# Designing a nanobody against a HicA family toxin

The target was a bacterial type II toxin-antitoxin system HicA family toxin.

Target sequence: MPKAVEMWLWLEFLKAQGLVYIRTHASHDIYDRPDNSLLRNITVRPNKDDEVPMTHMKTSLQTLGLQMKDFTEWQKQRGKGNKKKKVVQPEKKATDSE

Starting nanobody, numbered sequentially along its chain: QVQLVESGGGLVQAGGSLRLSCAASESISSFLVMGWFRQAPGPEREFVATISLGNGRTYYRNSVKGRFTISRDNAKNTVYLQMNNMKPEDTAVYYCAARGYDTRGADYDKVYWGQGTQVTVSS

Predicted structure:
Amino acid sequence: MPKAVEMWLWLEFLKAQGLVYIRTHASHDIYDRPDNSLLRNITVRPNKDDEVPMTHMKTSLQTLGLQMKDFTEWQKQRGKGNKKKKVVQPEKKATDSE
Amino acid sequence: QVQLVESGGGLVQAGGSLRLSCAASESISSFLVMGWFRQAPGPEREFVATISLGNGRTYYRNSVKGRFTISRDNAKNTVYLQMNNMKPEDTAVYYCAARGYDTRGADYDKVYWGQGTQVTVSS
């Protein structure tokens, strides 16, 4: 009963890990840290509704030093944190805090 | 062909130190990133440390921060992993890796791997 992960959600995760778009090559978007410091860059298909192959997710997570559980936990918190934080705390604490 | 040769593995007591070396067959300044991954008995190679060869910036797996240090010597075409305060969970085959260019004109970077060196930490 595994849920398919679509490319748009996967891309949100990669951005949350600090990756940025570097360039497009051969119809794939290429992501890395801003200083190109990953052991390998991570490719993303342009159709955001495409499913991400499980093997691609696993090898990318290994490159990031993460496991599948880090993605699934992030996905869980993504939905909860957005709704609870915005509703409960209306004022914005901007800025440069970590 | 790029060749990476690891050395310096062996048996060490818990709390001890080892230094791994990875000698490249060509100038390491031509690579984007070099680093170390390890494989214990089990399914996956895990990230240990990388160094960006353009700016010298380093990244570490959280469980090794403060104990392991990656460094380089461009003149010797070598990257090192200094492993201090070693623990039994550091026992693994350690692989050197390097990120270079795809020489066939594609825009994908190729990753080269060494053959691995065994590190065993006894209690």

All structures and outcomes here were computed, and none was measured in an experiment.

## CDR3 and the target's Asp32 and Arg23

The first variant combined R99L and D107E. The binder's Arg99 had formed a salt bridge with target Asp32, hydrogen-bonded to the backbone of Asn36 and Leu38, and rested against Leu39. Binder Asp107 had held target Arg23 through a salt bridge and a backbone hydrogen bond. Predicted affinity fell sharply from the baseline, the best design so far, and no reliable binding pose emerged. Glutamate kept its charge, so leucine's inability to make arginine's polar bonds was the likelier cause.

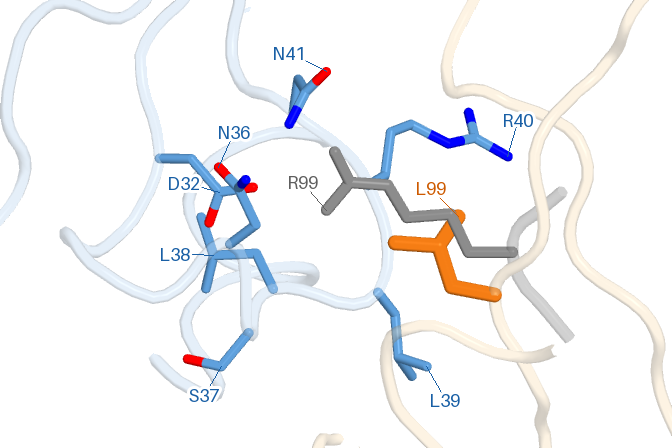
R99L near target Asp32 and Asn36 to Asn41, with the old side chain gray, the new one orange and target residues blue. The close-ups each come from a single predicted structure, whose polar contacts are dashed; the text goes by what most predictions agree on, which may be fewer bonds.

Next came R99Q, D107N and Y108L, altering the same two residues plus binder Tyr108, which lay against target His25. The modelled result was much worse, again without a dependable pose. Neutral amides can hydrogen-bond, but could have replaced neither salt bridge.

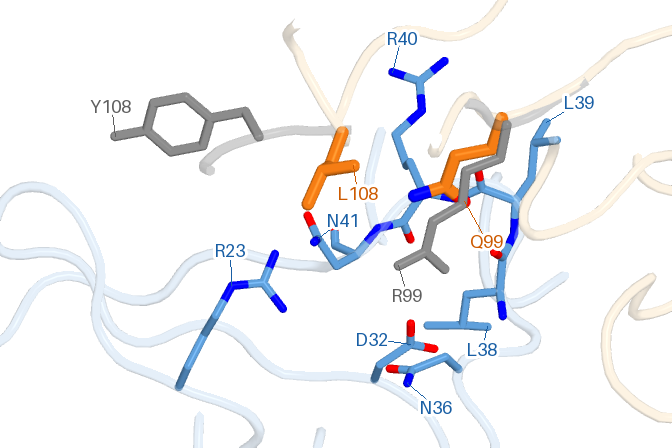
R99Q and Y108L laid onto the baseline pose, near target Arg23, Asp32 and Leu39.

S52Y enlarged a CDR2 serine that grazed target Asp35 and Ser37, while D107V removed the binder's charge opposite Arg23. The pair was expected to lower affinity. The pose was uncertain, leaving crowding by tyrosine and the lost salt bridge both plausible.

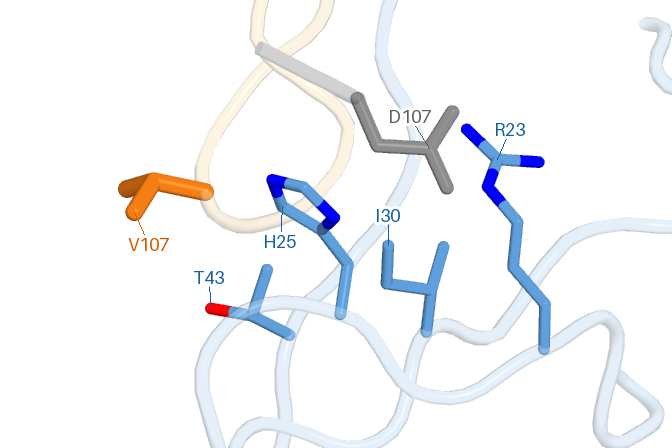
D107V laid onto the baseline pose, near target Arg23, His25 and Ile30.

R57E, R99K and Y108F changed the binder's partners for target Asp35, Asp32 and His25, respectively. Computed affinity was greatly diminished, and the binder found no convincing placement. Glutamate may have repelled Asp35, and lysine, though positive, lacks arginine's broad array of hydrogen-bond donors.

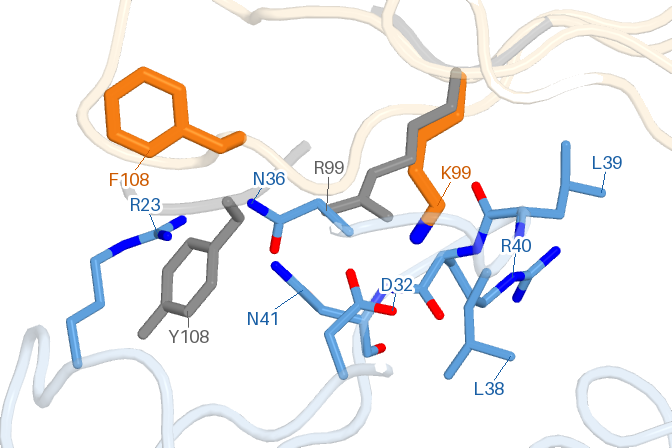
R99K and Y108F laid onto the baseline pose, near target Arg23, Asp32 and Leu39.

R57P, D107R and Y108N replaced the residues salt-bridged to target Asp35 and Arg23 and the ring beside His25. In the prediction, this variant was about equivalent to the baseline and was not kept. The binder's Pro57, Arg107 and Asn108 only brushed target Asp35, His25 and Asn41, respectively. However, binder Asp102 picked up a salt bridge with Arg23, suggesting that another CDR3 acid could cover for Asp107.

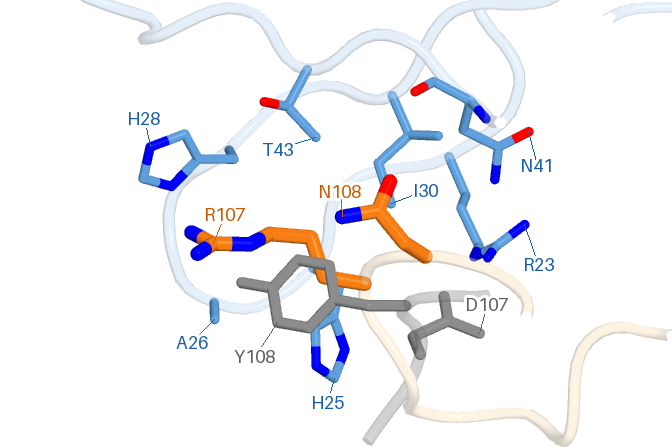
Y108N and D107R near target Arg23, His25 and Asn41.

## CDR1, CDR2 and the loop around Ser37

One variant joined R57K, Y59R and R99Q. Alongside the arginines paired with target Asp35 and Asp32, it replaced binder Tyr59, which leaned on Arg33 and Ser37 and hydrogen-bonded to Asp35 and Ser37. These mutations were expected to weaken binding severely. No pose could be trusted, perhaps because both the tyrosine ring and Arg99's bonds were gone.

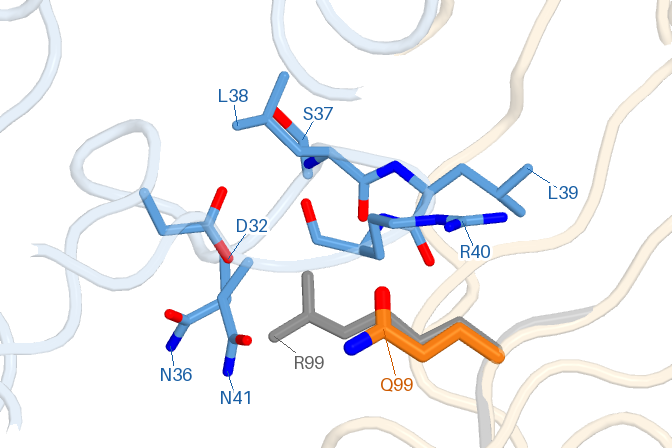
R99Q laid onto the baseline pose, near target Asp32 and Asn36 to Asn41.

Before V33W, N55Y and R99P, binder Val33 had sat against target Ser37 and Leu38, Asn55 had skimmed Asp35, and Arg99 had bridged to Asp32. Predicted affinity dropped steeply, with no settled pose. Proline offers none of arginine's hydrogen bonds, and tryptophan may have been too bulky beside the target loop.

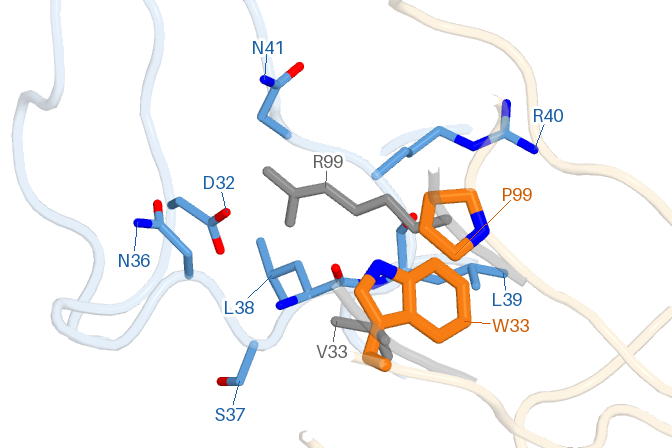
R99P and V33W laid onto the baseline pose, near target Asp32, Ser37 and Leu38.

Y59M was paired with V111Q, which replaced a binder valine touching target Leu39 and Arg40. The modelled outcome was worse than the baseline, and the pose was unresolved. Methionine lacks the ring and hydroxyl that Tyr59 had used around Ser37, although the glutamine could have contributed too.

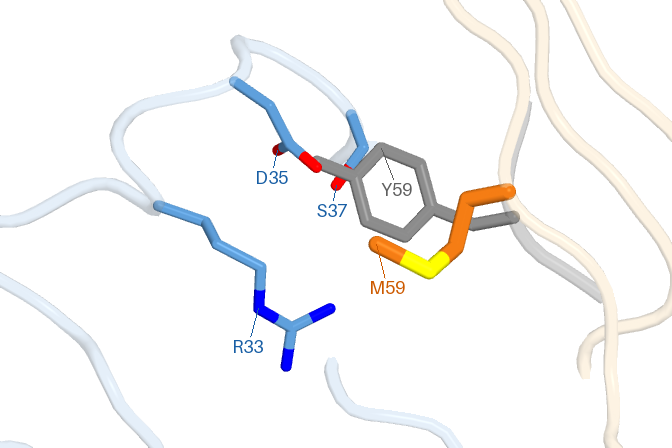
Y59M near target Arg33, Asp35 and Ser37.

S52R and A98S altered binder residues with only glancing contacts, the serine to target Asp35 and Ser37 and the alanine to Leu39. They were expected to reduce affinity, and gave no credible pose. Arginine might seem a natural partner for Asp35, but, like the earlier tyrosine, it may have needed more room than position 52 offered.

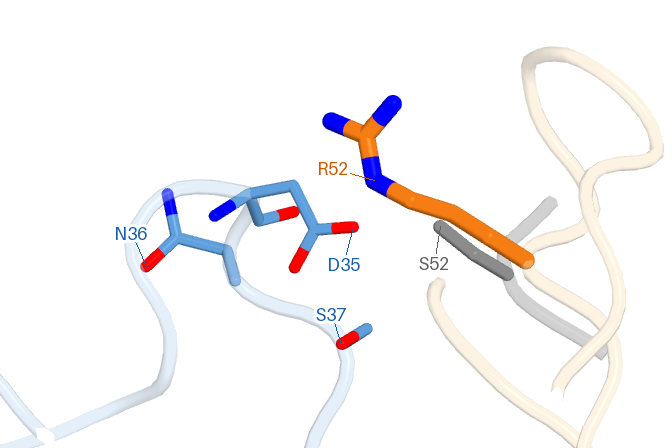
S52R near target Asp35, Asn36 and Ser37.

## The His25 strand and its neighboring loop

Y101R changed a binder residue with no lasting target contact, and Y108L replaced the ring lying on target His25. Predicted affinity improved, and this variant became the baseline. Arg101 also made no persistent contact, while Leu108 touched both His25 and Ile30. A branched hydrophobic side chain may have suited that patch, though neither mutation was tested alone. Y108L's earlier poor showing had come alongside mutations at 99 and 107.

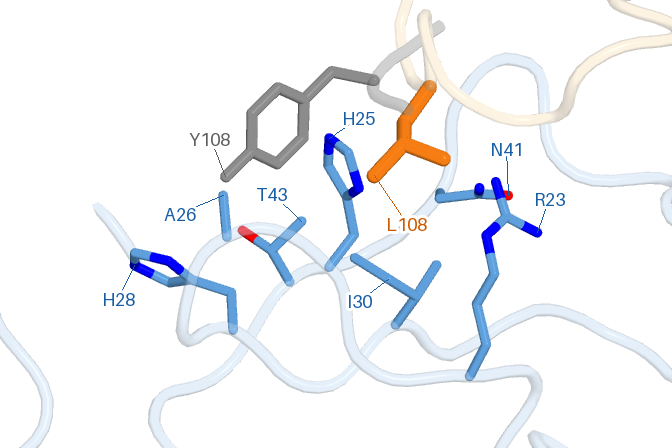
Y108L near target Arg23, His25 and Ile30.

On this new baseline, Y59W, R99E and L108N replaced the tyrosine bonded to target Ser37, the arginine paired with Asp32 and the leucine on His25 and Ile30. The computed result was far worse, with no reliable pose. A negative charge facing Asp32 and backbone carbonyls was a likely culprit.

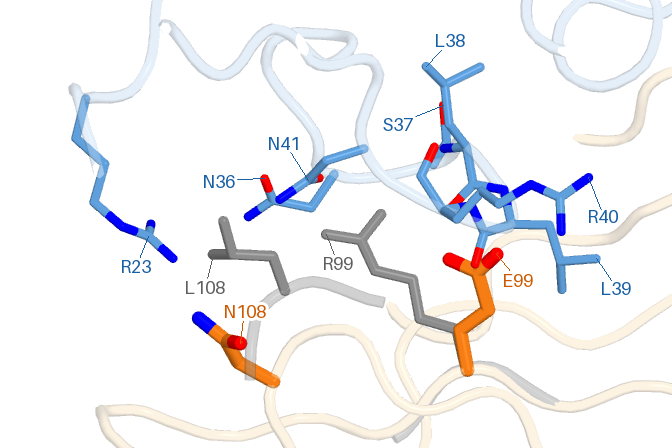
R99E and L108N laid onto the baseline pose, near target Arg23, Leu39 and Asn41.

V33I, Y59M and G105E followed. Binder Val33 had contacted target Ser37, Leu38 and Leu39, Tyr59 had lain on Arg33 and Ser37, and Gly105's backbone had hydrogen-bonded to Arg23. The combination was expected to cost a great deal of affinity, and its pose was unclear. Losing Tyr59 probably hurt, and isoleucine's extra bulk may have added to the damage.

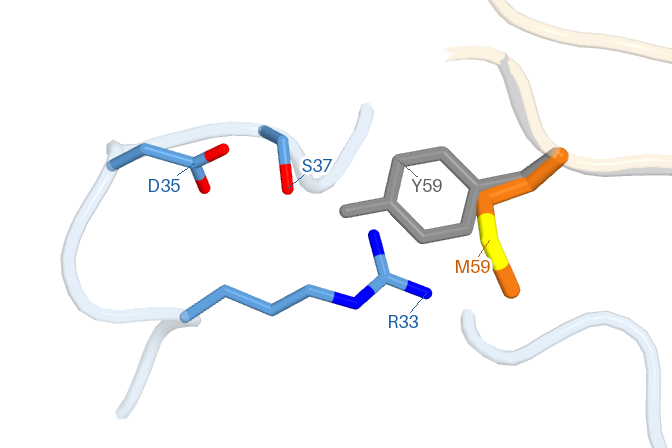
Y59M laid onto the baseline pose, near target Arg33, Asp35 and Ser37.

## The surface facing Asn36 to Leu39

L32Y and V111T changed a binder leucine that grazed target Asn36 and a valine resting on Leu39. Predicted affinity declined. Tyr32 still hardly reached Asn36, while Thr111 hydrogen-bonded to Leu39's backbone and touched Arg40, and binder Thr50 met Leu39. Elsewhere, the binder's Arg45, Asn55 and Tyr59 lost hydrogen bonds to target Gln62, Asp35 and Ser37, respectively, which may have outweighed those gains.

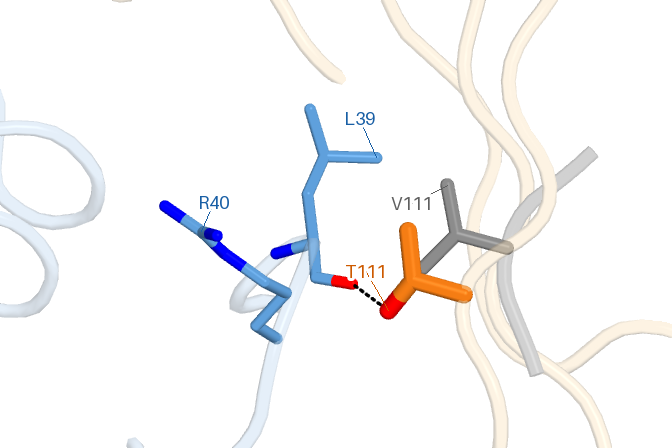
V111T near target Leu39 and Arg40.

V111T appeared again with V33A and G105N, which replaced the valine against target Ser37 to Leu39 and the glycine bonded to Arg23. The modelled outcome was far better, and all three mutations joined the baseline.

The pose shifted. Ala33 touched only Ser37, Asn105 had no steady partner, and Thr111 again bonded to Leu39's backbone. The binder's Leu32, Phe37 and Phe47 gained contacts with target Asn36, Arg40 and Leu39, respectively. The same hydrogen bonds were lost as in the previous variant, so their loss alone could not explain that decline. The smaller alanine may have let the target loop settle against the framework, though no mutation was isolated.

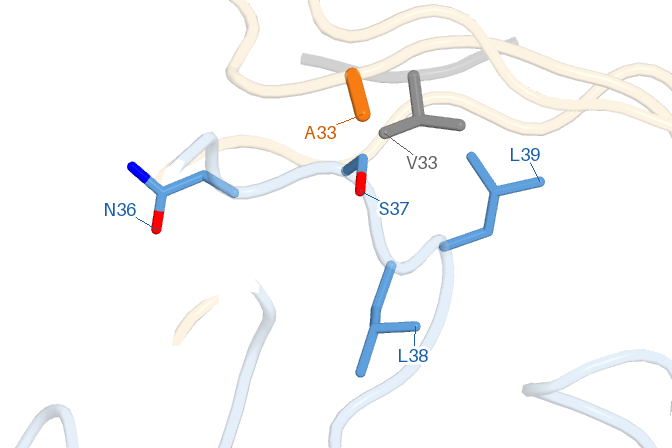
V33A near target Asn36, Ser37, Leu38 and Leu39.

A33V restored valine beside target Ser37, and D109S removed a binder aspartate that salt-bridged to Arg23 while sitting close to the like-charged Asp32. Together they were expected to lower affinity substantially. Val33 touched Ser37 and Leu39, Ser109 met Asn41, and the recent gains by Leu32, Phe37 and Phe47 disappeared. That supported the idea of valine acting as a wedge, although the lost salt bridge could also have mattered.

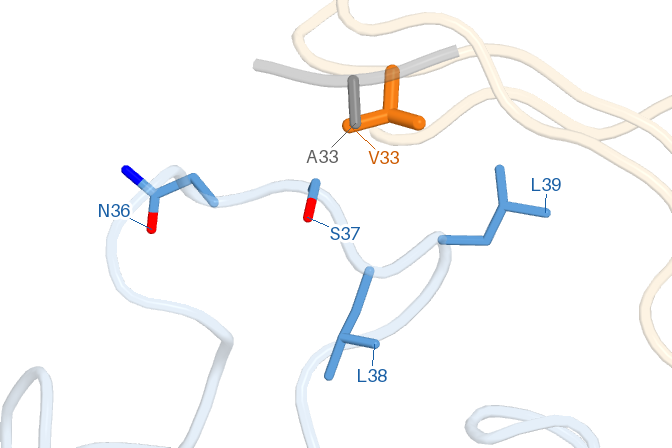
A33V near target Asn36, Ser37, Leu38 and Leu39.

## CDR2 and its neighbors around Asp35

Y59Q and L108D replaced the binder's tyrosine, now covering target Arg33, Asp35 and Ser37 and hydrogen-bonded to Asp35, and its leucine on His25. Computed affinity fell heavily, without a dependable pose. Glutamine could not supply the flat aromatic surface, and aspartate probably suited the His25 patch poorly.

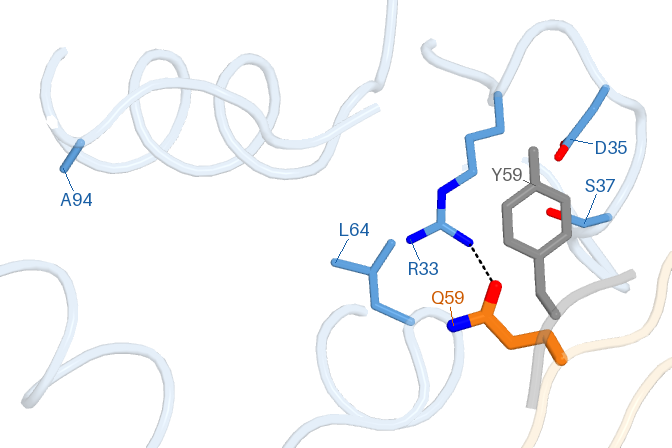
Y59Q near target Arg33, Asp35 and Ser37.

L32F and G56Y put rings in place of the binder leucine on target Asn36 and a glycine with no regular contact. The prediction was roughly level, so the baseline stood. Phe32 kept the Asn36 contact, and Tyr56 found no stable partner, so the rings apparently added little. Binder Phe37 reached target Thr63 and Asn55 regained its bond to Asp35, without a net benefit.

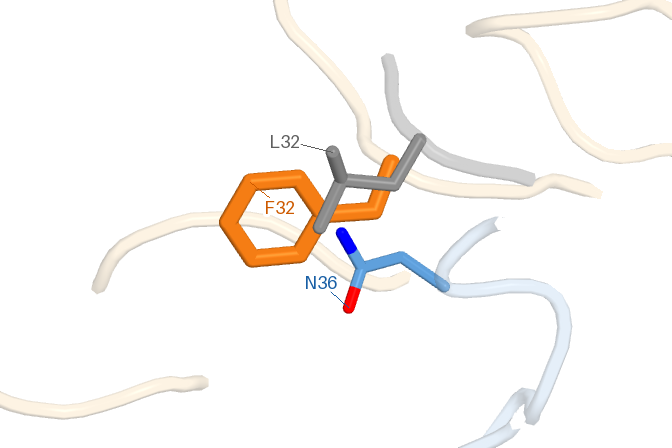
L32F beside target Asn36.

A33F, R57K and T58P changed the alanine on target Ser37, an arginine by now only skimming Asp35, and a threonine with no consistent contact. They were expected to weaken binding greatly, and no convincing pose emerged. Phenylalanine may have crowded the target loop, while proline could have distorted the binder's CDR2 strand.

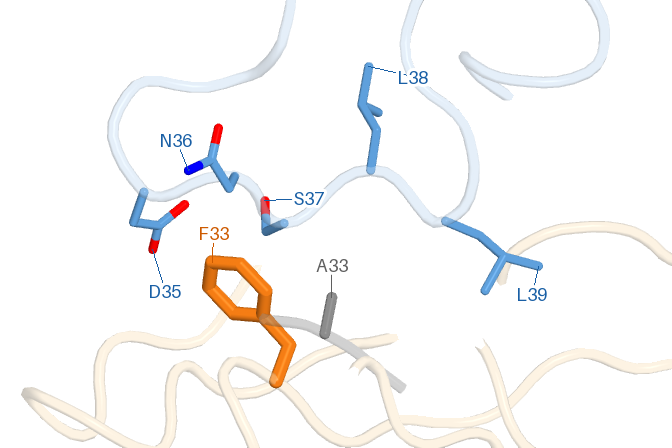
A33F near target Asp35 to Leu39.

## What this target wants

The best design carried V33A, Y101R, G105N, Y108L and V111T. It was predicted to bind far better than the start, with moderate confidence in its interface.

Final sequence: QVQLVESGGGLVQAGGSLRLSCAASESISSFLAMGWFRQAPGPEREFVATISLGNGRTYYRNSVKGRFTISRDNAKNTVYLQMNNMKPEDTAVYYCAARGRDTRNADLDKTYWGQGTQVTVSS

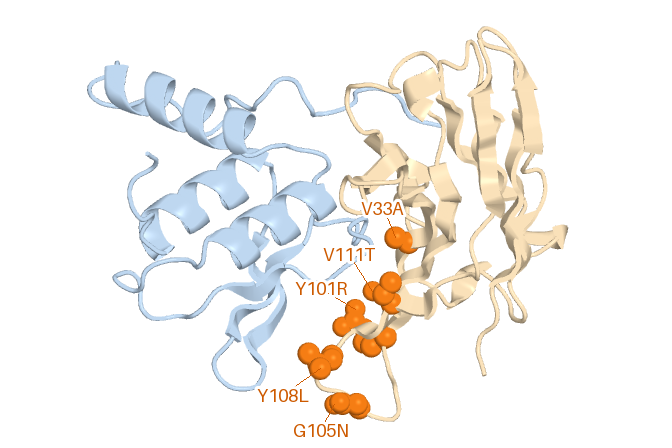
The final complex, with the target pale blue, the binder pale orange and side chains that differ from the start as orange spheres.

The predictions favored a binder built around the target stretch from Asp32 to Arg40. They favored arginine at binder position 99, to pair with Asp32 and bond to the loop's backbone, and tyrosine at 59, to cover Arg33, Asp35 and Ser37. Every variant replacing either did worse, though always with other mutations present.

The preferred design had a small alanine at 33, a compact serine at 52, and threonine at 111 to hydrogen-bond to Leu39's backbone. The binder's Phe37, Phe47, Thr50 and Ala97 surrounded target Leu39, while its Trp113 lay on Arg40 and its Glu44 bonded to Gln62. Toward the target's strands, the models favored leucine at 108 against His25 and a CDR3 acid for Arg23, a role ultimately filled by Asp109.

Positions 32, 56 and 57 appeared more forgiving. The predictions argued against bulk at 33 or 52, against an acid at 99 or 108, and against giving up Arg99 or Tyr59, even for a similar side chain.